Computed optimisation of a minibinder against the fourth winged-helix domain of mycobacterial SelB

The target is the elongation factor SelB fourth winged-helix domain-containing protein from an unclassified Mycobacterium, and the sequence shown may be one domain of it. SelB is the elongation factor that delivers selenocysteine to the ribosome.

Target sequence: MPQRLERHARRDVVLARPLPARVDKAVRAIEEWLAAEPFRAPEAAELADLKLGPRELAAAVRAGRLARIADGVVLGPDAFDRAADVLAKLPQPFTVSEARRALGTTRRVAVPLLERLDDRRVTRRAGDGTRTMV

The binder is a 92-residue minibinder, designed to sit against the target's surface mainly through its helices 2 and 3.

Starting binder sequence, the first parent sequence: MIDEIIEGFKKELEEIYKELLEKYRKMPNFEAADIQIDLHVAAMGALPKEIKKYKKEHGPDSLSDDDFNEIKDEFRKEFRKKFRELVKELFR

Here is the predicted structure of the unmutated complex.
Amino acid sequence: MPQRLERHARRDVVLARPLPARVDKAVRAIEEWLAAEPFRAPEAAELADLKLGPRELAAAVRAGRLARIADGVVLGPDAFDRAADVLAKLPQPFTVSEARRALGTTRRVAVPLLERLDDRRVTRRAGDGTRTMV
Amino acid sequence: MIDEIIEGFKKELEEIYKELLEKYRKMPNFEAADIQIDLHVAAMGALPKEIKKYKKEHGPDSLSDDDFNEIKDEFRKEFRKKFRELVKELFR
């Protein structure tokens, strides 16, 4: 019993640092939106209205509440898994435009998301720019 | 046309406005930023429900990128209007 609890307790418990109350509330607003539109990242104006600057977003990412896709582009922490599920249903290979439409999003989100999926070996980019699920 | 979504959102936003007035009239201390975040959190909960309802009735691809841009513009417009009304009423 102690050994199992000790190993769990030693596994990166730094995450427990809570977000400031105002940041937590703002992140909850983003979480509610992303629950309905998983791939439509908040725009810069929306982040500004929520008072979420780079420091606040970095804190939310460190807390595991959001995932940074690109500079100024955040999605939920499950976005990569959700994207993989969507893209696996497409005819292979697929283009960025086909991925964008299937995800229900914009190029601002789709392009860096696909690049991250390439980095994760979830997709593989061909020389013509099309992609296949790995 | 997205009028169905916007009208539903406006109706929900009016109810949120009434609830937040009651909440903040009972509070001894608060700032405009507290109101802004509370309103935004509630509004972000309301708008996705209207979008989901619309997509269920008209299909998952029934809203274009232009429709979403228009929805977001209207959301921001109505949000700021209601925020100004709350601040005006609570800081009279």

All structures and binding outcomes described here come from computation; none has been measured.

The site on the target is mostly helical, with some loop. Its greasy part is built from Ala29, Ile30, Trp33, Ala36, Ala45 and Leu50. Around this lie acidic residues (Glu32, Glu37, Glu43, Glu46, Asp49) and basic ones (Arg22, Lys25, Arg40, Lys51, Arg100). In the starting model, binder helix 2 lays Ile37, Val41, Met44, Pro48 and Ile51 along the greasy strip, while helix 3 brings Asp65 to target Arg40 and Arg100, Lys72 to target Glu43 and Glu46, and Arg80 to target Asp49.

Trial 1 makes the mutation p.Asp65Asn, at a helix 3 position facing target arginines. The new sequence is much more likely to bind, by the model, and becomes the parent sequence. Asp65 forms salt bridges with target Arg40 and Arg100. Asn65 gives these up for a hydrogen bond to Arg40 and another from its side chain to the backbone of target Thr105. A neutral amide can plausibly serve both partners, but losing two salt bridges would not by itself suggest so large a gain.

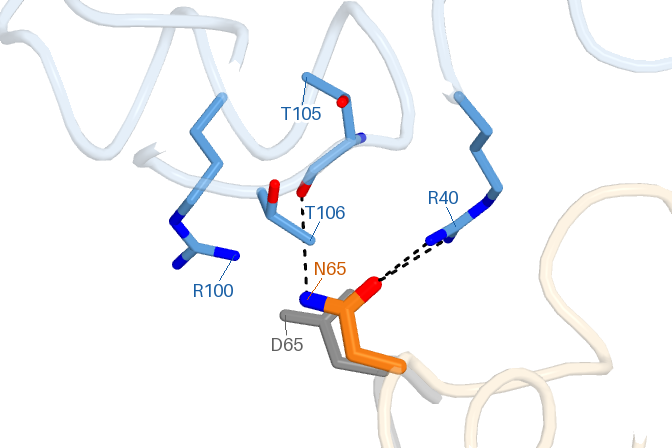
Close-up of p.Asp65Asn with target Arg40, Arg100, Thr105 and Thr106; the old side chain is gray, the new one orange and the target's residues blue. In every panel, a dashed line is a polar contact in that particular model; the text goes by what most predictions agree on, which may be fewer bonds.

Trial 2 makes p.Pro48Ala, in helix 2 opposite target Trp33. The modelled interaction gets stronger, and alanine is carried forward. Both side chains rest against Trp33, so the direct contact survives the loss of bulk. Elsewhere, binder Glu31 gains a salt bridge with target Arg22, Gln36 a hydrogen bond to Lys51, and Phe79 a contact with Asp49. Proline fits poorly inside a helix, so the likely benefit is a better-settled helix 2.

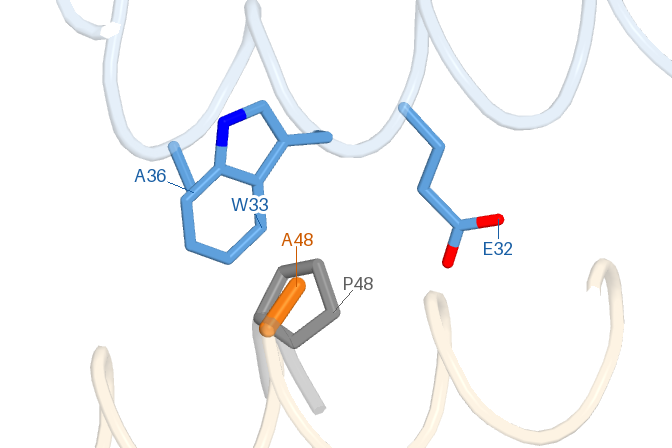
Close-up of p.Pro48Ala with target Glu32, Trp33 and Ala36.

Trial 3 makes p.Val41Ala, also in helix 2. By the model, the binder is again more likely to bind, and this sequence becomes the parent. Val41 sits against target Lys25 and Ala29; Ala41 only grazes them and Leu50. Meanwhile binder Ile37 reaches target Ala26 and Asp38 lies closer against Lys25, though Gln36 loses its hydrogen bond to Lys51. The smaller side chain may let the helix sit more comfortably here, which is an inference from size alone.

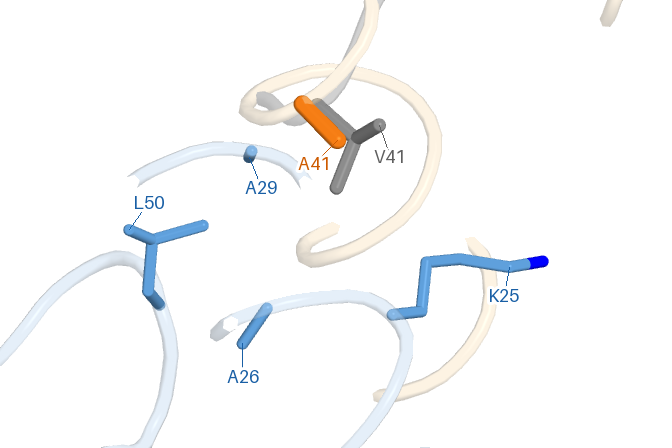
Close-up of p.Val41Ala with target Lys25, Ala26, Ala29 and Leu50.

Trial 4 makes p.Asp61Asn, in the loop before helix 3. The prediction hardly moves, and the parent sequence stays. Neither Asp61 nor Asn61 holds a steady contact with the target, which fits the flat result. The model does show binder Arg80 in a salt bridge with target Asp49, but this brings no visible gain.

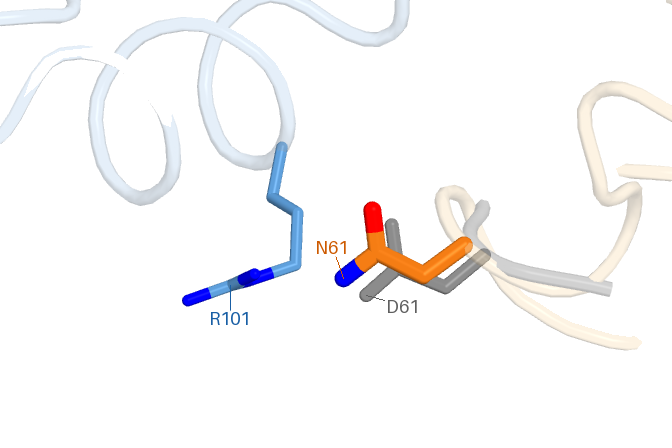
Close-up of p.Asp61Asn with target Arg101.

Trial 5 combines p.Ala41Lys in helix 2 with p.Asn65Phe and p.Phe68Leu in helix 3. The result is much less likely to bind, by the model, and is dropped. The binder settles in a different pose: Lys41 lies against target Glu32, Phe65 against Arg101, and Leu68 touches nothing steadily. Gone are the hydrogen bonds of Asn65 to Arg40 and the Thr105 backbone, and the contacts of Phe68 with Trp33, Glu37 and Arg40. Phenylalanine cannot replace the side-chain hydrogen bonds of asparagine, but the three mutations come together and their shares cannot be separated.

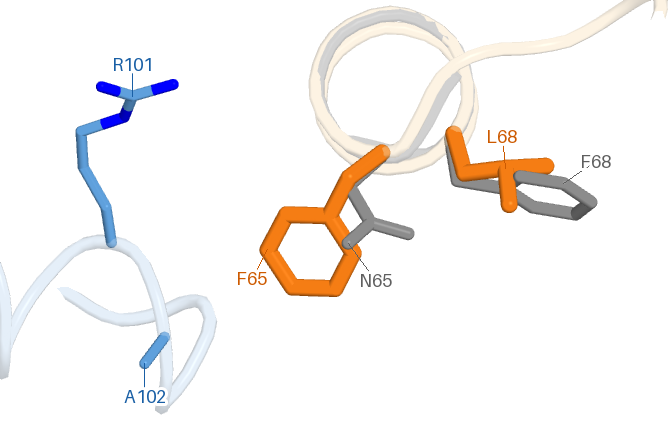
Close-up of p.Asn65Phe and p.Phe68Leu with target Arg101 and Ala102, the old binder laid onto the new pose.

Trial 6 combines p.Ala33Glu and p.His40Met in helix 2 with p.Lys72Met in helix 3. The modelled interaction gets stronger, and all three mutations enter the parent sequence. Ala33 only grazes target Arg22 and Lys51, whereas Glu33 lies against both and forms a salt bridge with Arg22, a natural match of charges. Met40 keeps the contacts His40 has with Glu46, Asp49 and Leu50. Met72 keeps touching Glu46 but gives up the salt bridge of Lys72 with it, and the contact with Trp33. Whatever that costs is outweighed within the set, though the trial does not show which mutation helps.

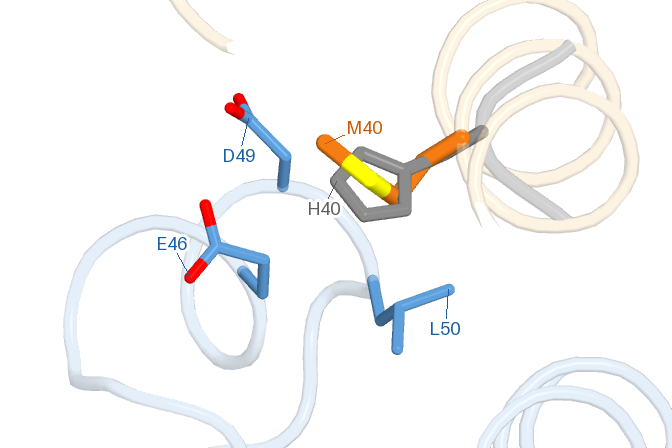
Close-up of p.His40Met with target Glu46, Asp49 and Leu50.

Trial 7 makes p.Met44Leu, in the middle of helix 2. The model sees the two sequences as about equally likely to bind, so methionine stays. Met44 rests on target Ala29, Trp33 and Leu50; Leu44 touches the same residues more lightly, and Glu46 too. Both side chains are greasy, which suits this patch and may be why the lighter contact costs little.

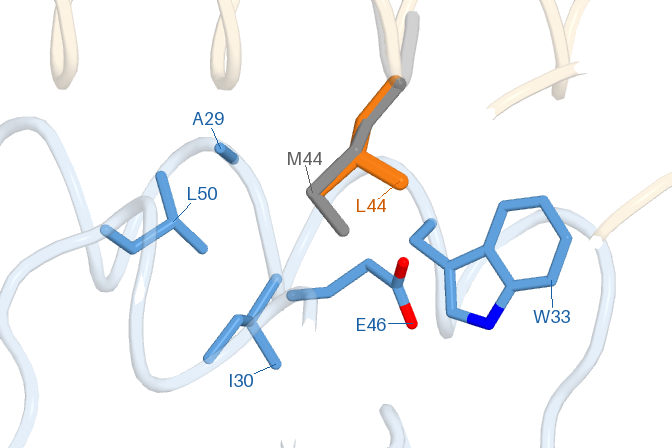
Close-up of p.Met44Leu with target Ala29, Ile30, Trp33, Glu46 and Leu50.

Trial 8 makes p.Phe79Ser, towards the end of helix 3. The predicted binding is essentially unchanged, and the parent sequence is kept. Phe79 lies against target Asp49, and Ser79 loses that contact. Binder Gln36 also trades its side-chain contacts with Asp49 for a hydrogen bond to that residue's backbone. An aromatic ring beside a lone acidic residue probably contributes little, so its removal is tolerated.

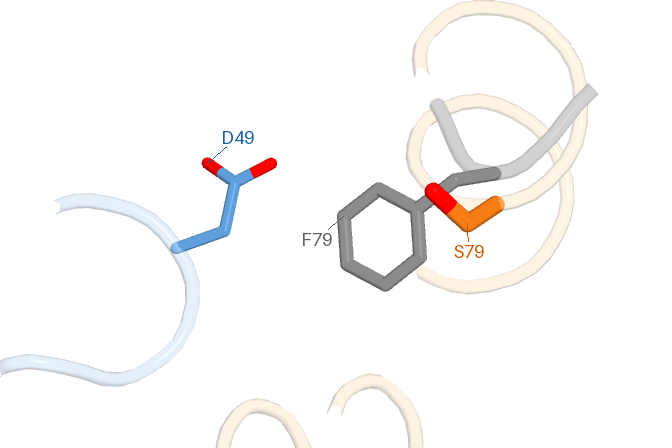
Close-up of p.Phe79Ser with target Asp49.

Trial 9 makes p.Lys23Tyr, in helix 1. The outcome is level with the parent sequence, which remains in place. Lys23 sits near target Lys25, two positive charges that should repel mildly. Tyr23 removes the clash but finds no steady contact of its own, so relieving this repulsion appears to be worth little.

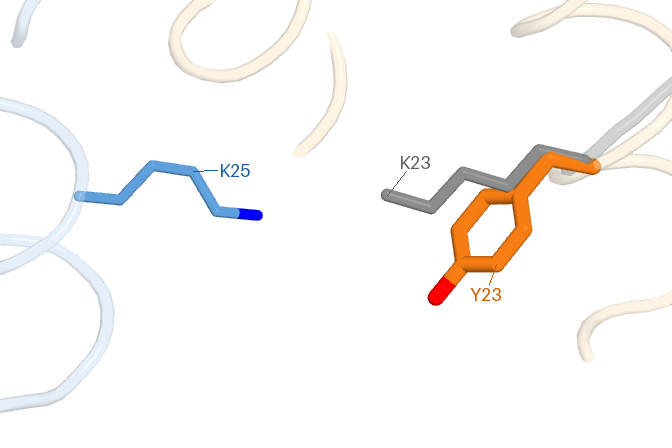
Close-up of p.Lys23Tyr with target Lys25.

Trial 10 combines p.Met40Arg and p.Ala48Arg in helix 2 with p.Phe79Trp in helix 3. This version is much less likely to bind, by the model, and is not kept. On paper the contacts look good: Arg40 forms a salt bridge with target Glu46 and still touches Asp49 and Leu50, Arg48 lies against Glu32, Trp33 and Ala36, and Trp79 stays on Asp49. Binder Gln36 loses its side-chain hydrogen bond to Asp49, and Ile37 its contact with Leu50. These small losses do not explain so large a drop, and no single mutation can be blamed.

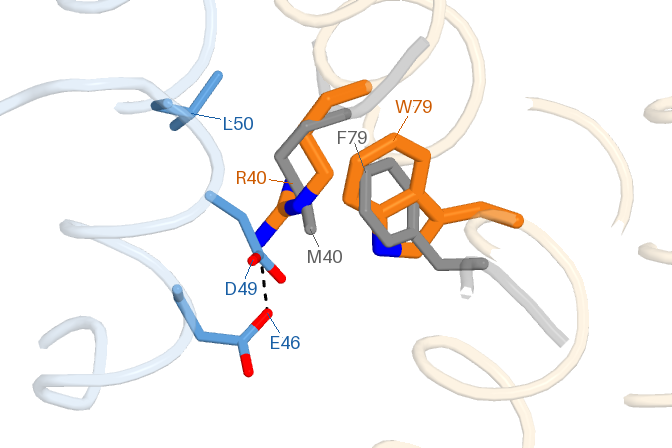
Close-up of p.Met40Arg and p.Phe79Trp with target Glu46, Asp49 and Leu50.

Trial 11 makes p.Arg76Gln, in helix 3. The modelled interaction gets weaker, and arginine stays. Arg76 forms salt bridges with target Glu43 and Glu46 and lies against Ala45; Gln76 keeps only a hydrogen bond to Glu46. Several neighbouring contacts fade as well, including that of binder Met40 with Glu46. Between two acidic residues, losing the positive charge is the likely reason.

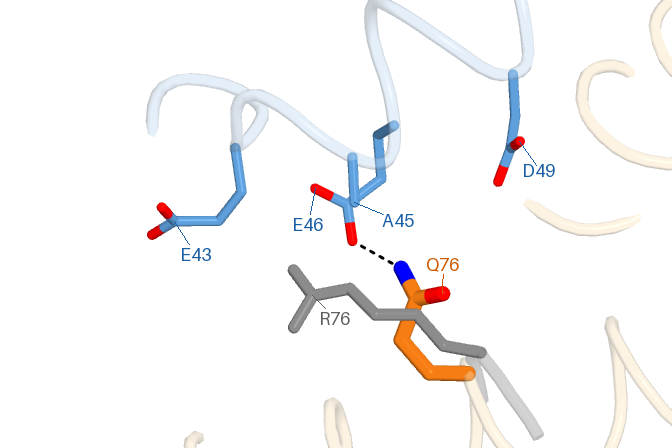
Close-up of p.Arg76Gln with target Glu43, Ala45, Glu46 and Asp49.

Trial 12 makes p.Gly45Ala, in helix 2. Little changes in the prediction, and glycine stays. Gly45 and Ala45 both graze target Glu32 and nothing more. Adding one methyl group here seems neither to clash nor to build useful contact.

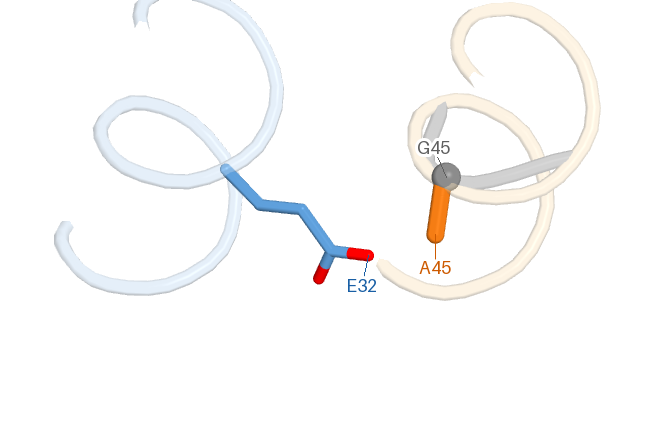
Close-up of p.Gly45Ala with target Glu32.

Trial 13 makes p.Phe75Ile, in helix 3. The variant is about as likely to bind as the parent sequence, by the model, and is not carried forward. Phe75 lies against target Glu46, while Ile75 has no steady contact. As at position 79, a greasy side chain beside an acidic residue seems to add little.

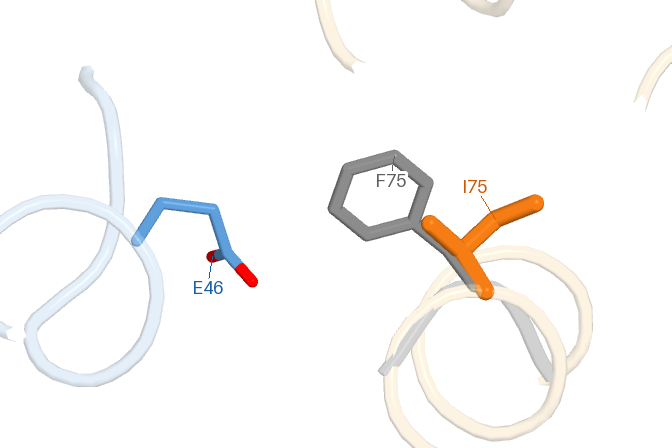
Close-up of p.Phe75Ile with target Glu46.

Trial 14 makes p.Asn29Lys, in the loop between helices 1 and 2. The model barely separates the two sequences, and asparagine remains. Neither side chain reaches the target steadily, so the added positive charge has no partner to work with.

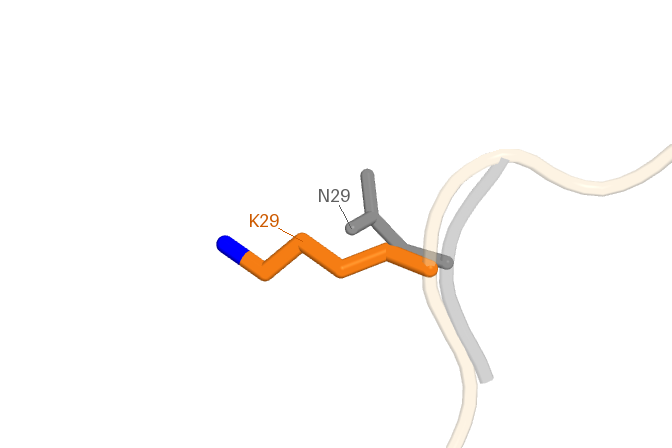
Close-up of p.Asn29Lys, with no target residue close enough to be drawn.

Trial 15 combines p.Glu33Gln and p.Lys55Met in helix 2 with p.Phe68Trp in helix 3. The variant is much less likely to bind, by the model, and the parent sequence stands. In that parent, Glu33 pairs with target Arg22, Lys55 pairs with Glu37, and Phe68 lies on Glu37 and Arg40. For the variant, the model cannot place the binder reliably, so its new contacts cannot be read. Two of the mutations remove charges that have opposite partners on the target, which may contribute, but the effect of tryptophan cannot be told apart from theirs.

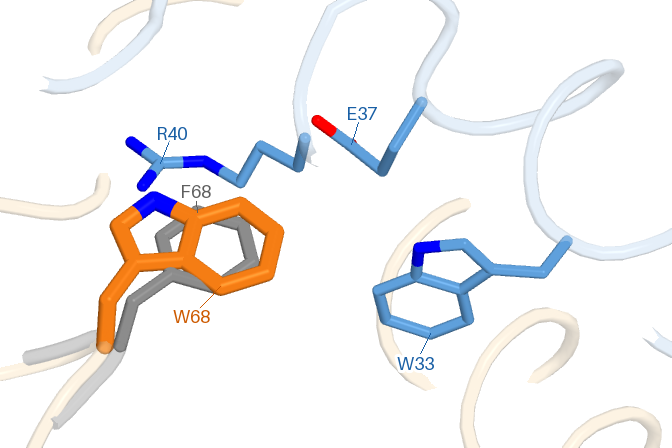
Close-up of p.Phe68Trp with target Trp33, Glu37 and Arg40, the variant laid onto the earlier design's pose.

Trial 16 combines p.Met40Phe and p.Lys55Arg in helix 2 with p.Arg76Gln in helix 3. The modelled interaction gets much weaker, and the set is rejected. Phe40 touches the same target residues as Met40, and Arg55 keeps the salt bridge with Glu37. Gln76 again loses the salt bridges with Glu43 and Glu46, a change already predicted to hurt alone in trial 11. That probably accounts for part of the drop; the contacts do not show where the rest comes from.

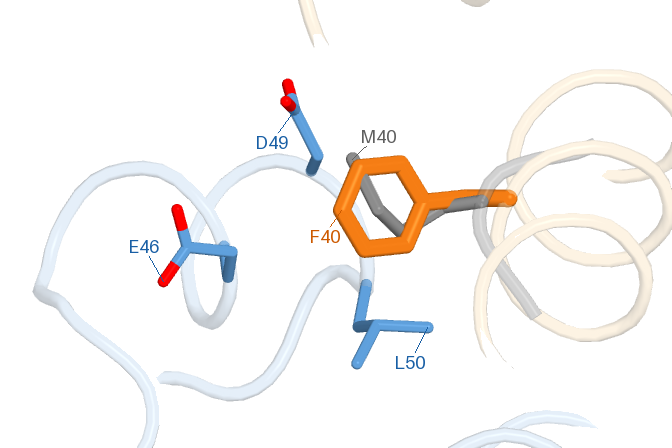
Close-up of p.Met40Phe with target Glu46, Asp49 and Leu50.

Trial 17 combines p.Ala32Lys and p.Met44Ile in helix 2 with p.Ser64Thr in the loop before helix 3. The set scarcely alters the predicted binding, and the parent sequence is retained. Ile44 rests on target Ala29, Trp33 and Leu50 just as Met44 does, while positions 32 and 64 have no steady contact before or after. Binder Lys52 picks up a contact with Ala36, without visible benefit. One greasy side chain for another again looks like an even trade.

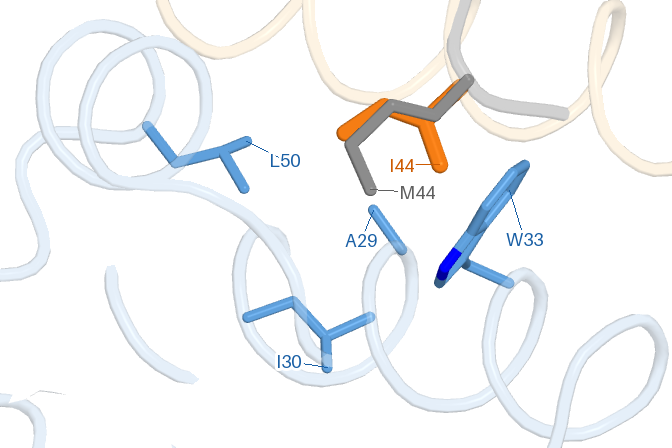
Close-up of p.Met44Ile with target Ala29, Ile30, Trp33 and Leu50.

The best sequence overall is the one from trial 6, carrying p.Asp65Asn, p.Pro48Ala, p.Val41Ala, p.Ala33Glu, p.His40Met and p.Lys72Met. By the model it is much more likely to bind than the starting design.

Final binder sequence: MIDEIIEGFKKELEEIYKELLEKYRKMPNFEAEDIQIDLMAAAMGALAKEIKKYKKEHGPDSLSNDDFNEIMDEFRKEFRKKFRELVKELFR

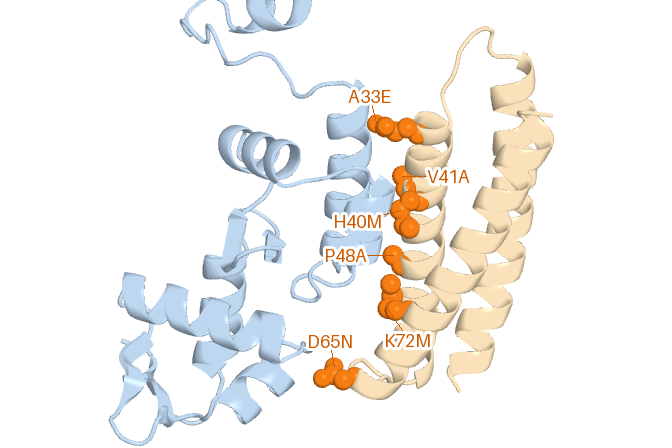
The whole final complex, with the target pale blue, the binder pale orange, and the side chains that differ from the start as orange spheres.

Taken together, the predictions favor a binder whose helix 2 covers the greasy strip around target Ala29, Trp33 and Leu50 without crowding it. Position 44 wants a greasy side chain, and methionine, leucine and isoleucine serve about equally. Positions 41 and 48 favor small alanine over valine and proline respectively; lysine at 41 and arginine at 48 appear only in combinations that do much worse, so they are doubtful rather than excluded. Methionine at 40 belongs to a set that improves the prediction, while arginine and phenylalanine there occur only in sets that fail.

Charge matters most where it meets a clear partner. Position 76 needs arginine facing target Glu43 and Glu46, the best-isolated lesson of this kind. Glutamate at 33 suits target Arg22, and a positive residue at 55 suits Glu37, though neither is tested alone. Yet charge is not always the answer: at 65, neutral asparagine is predicted to do far better than aspartate beside target Arg40. Phenylalanine at 68 is best left in place, since both sets that replace it do much worse, again without isolating it.

Positions 23, 29, 45, 61, 75 and 79 tolerate the single changes tried, so they offer room for other needs. What the predictions advise against is removing the arginine at 76, and changing several contact residues of helices 2 and 3 at once, which often costs much and teaches little about which residue matters.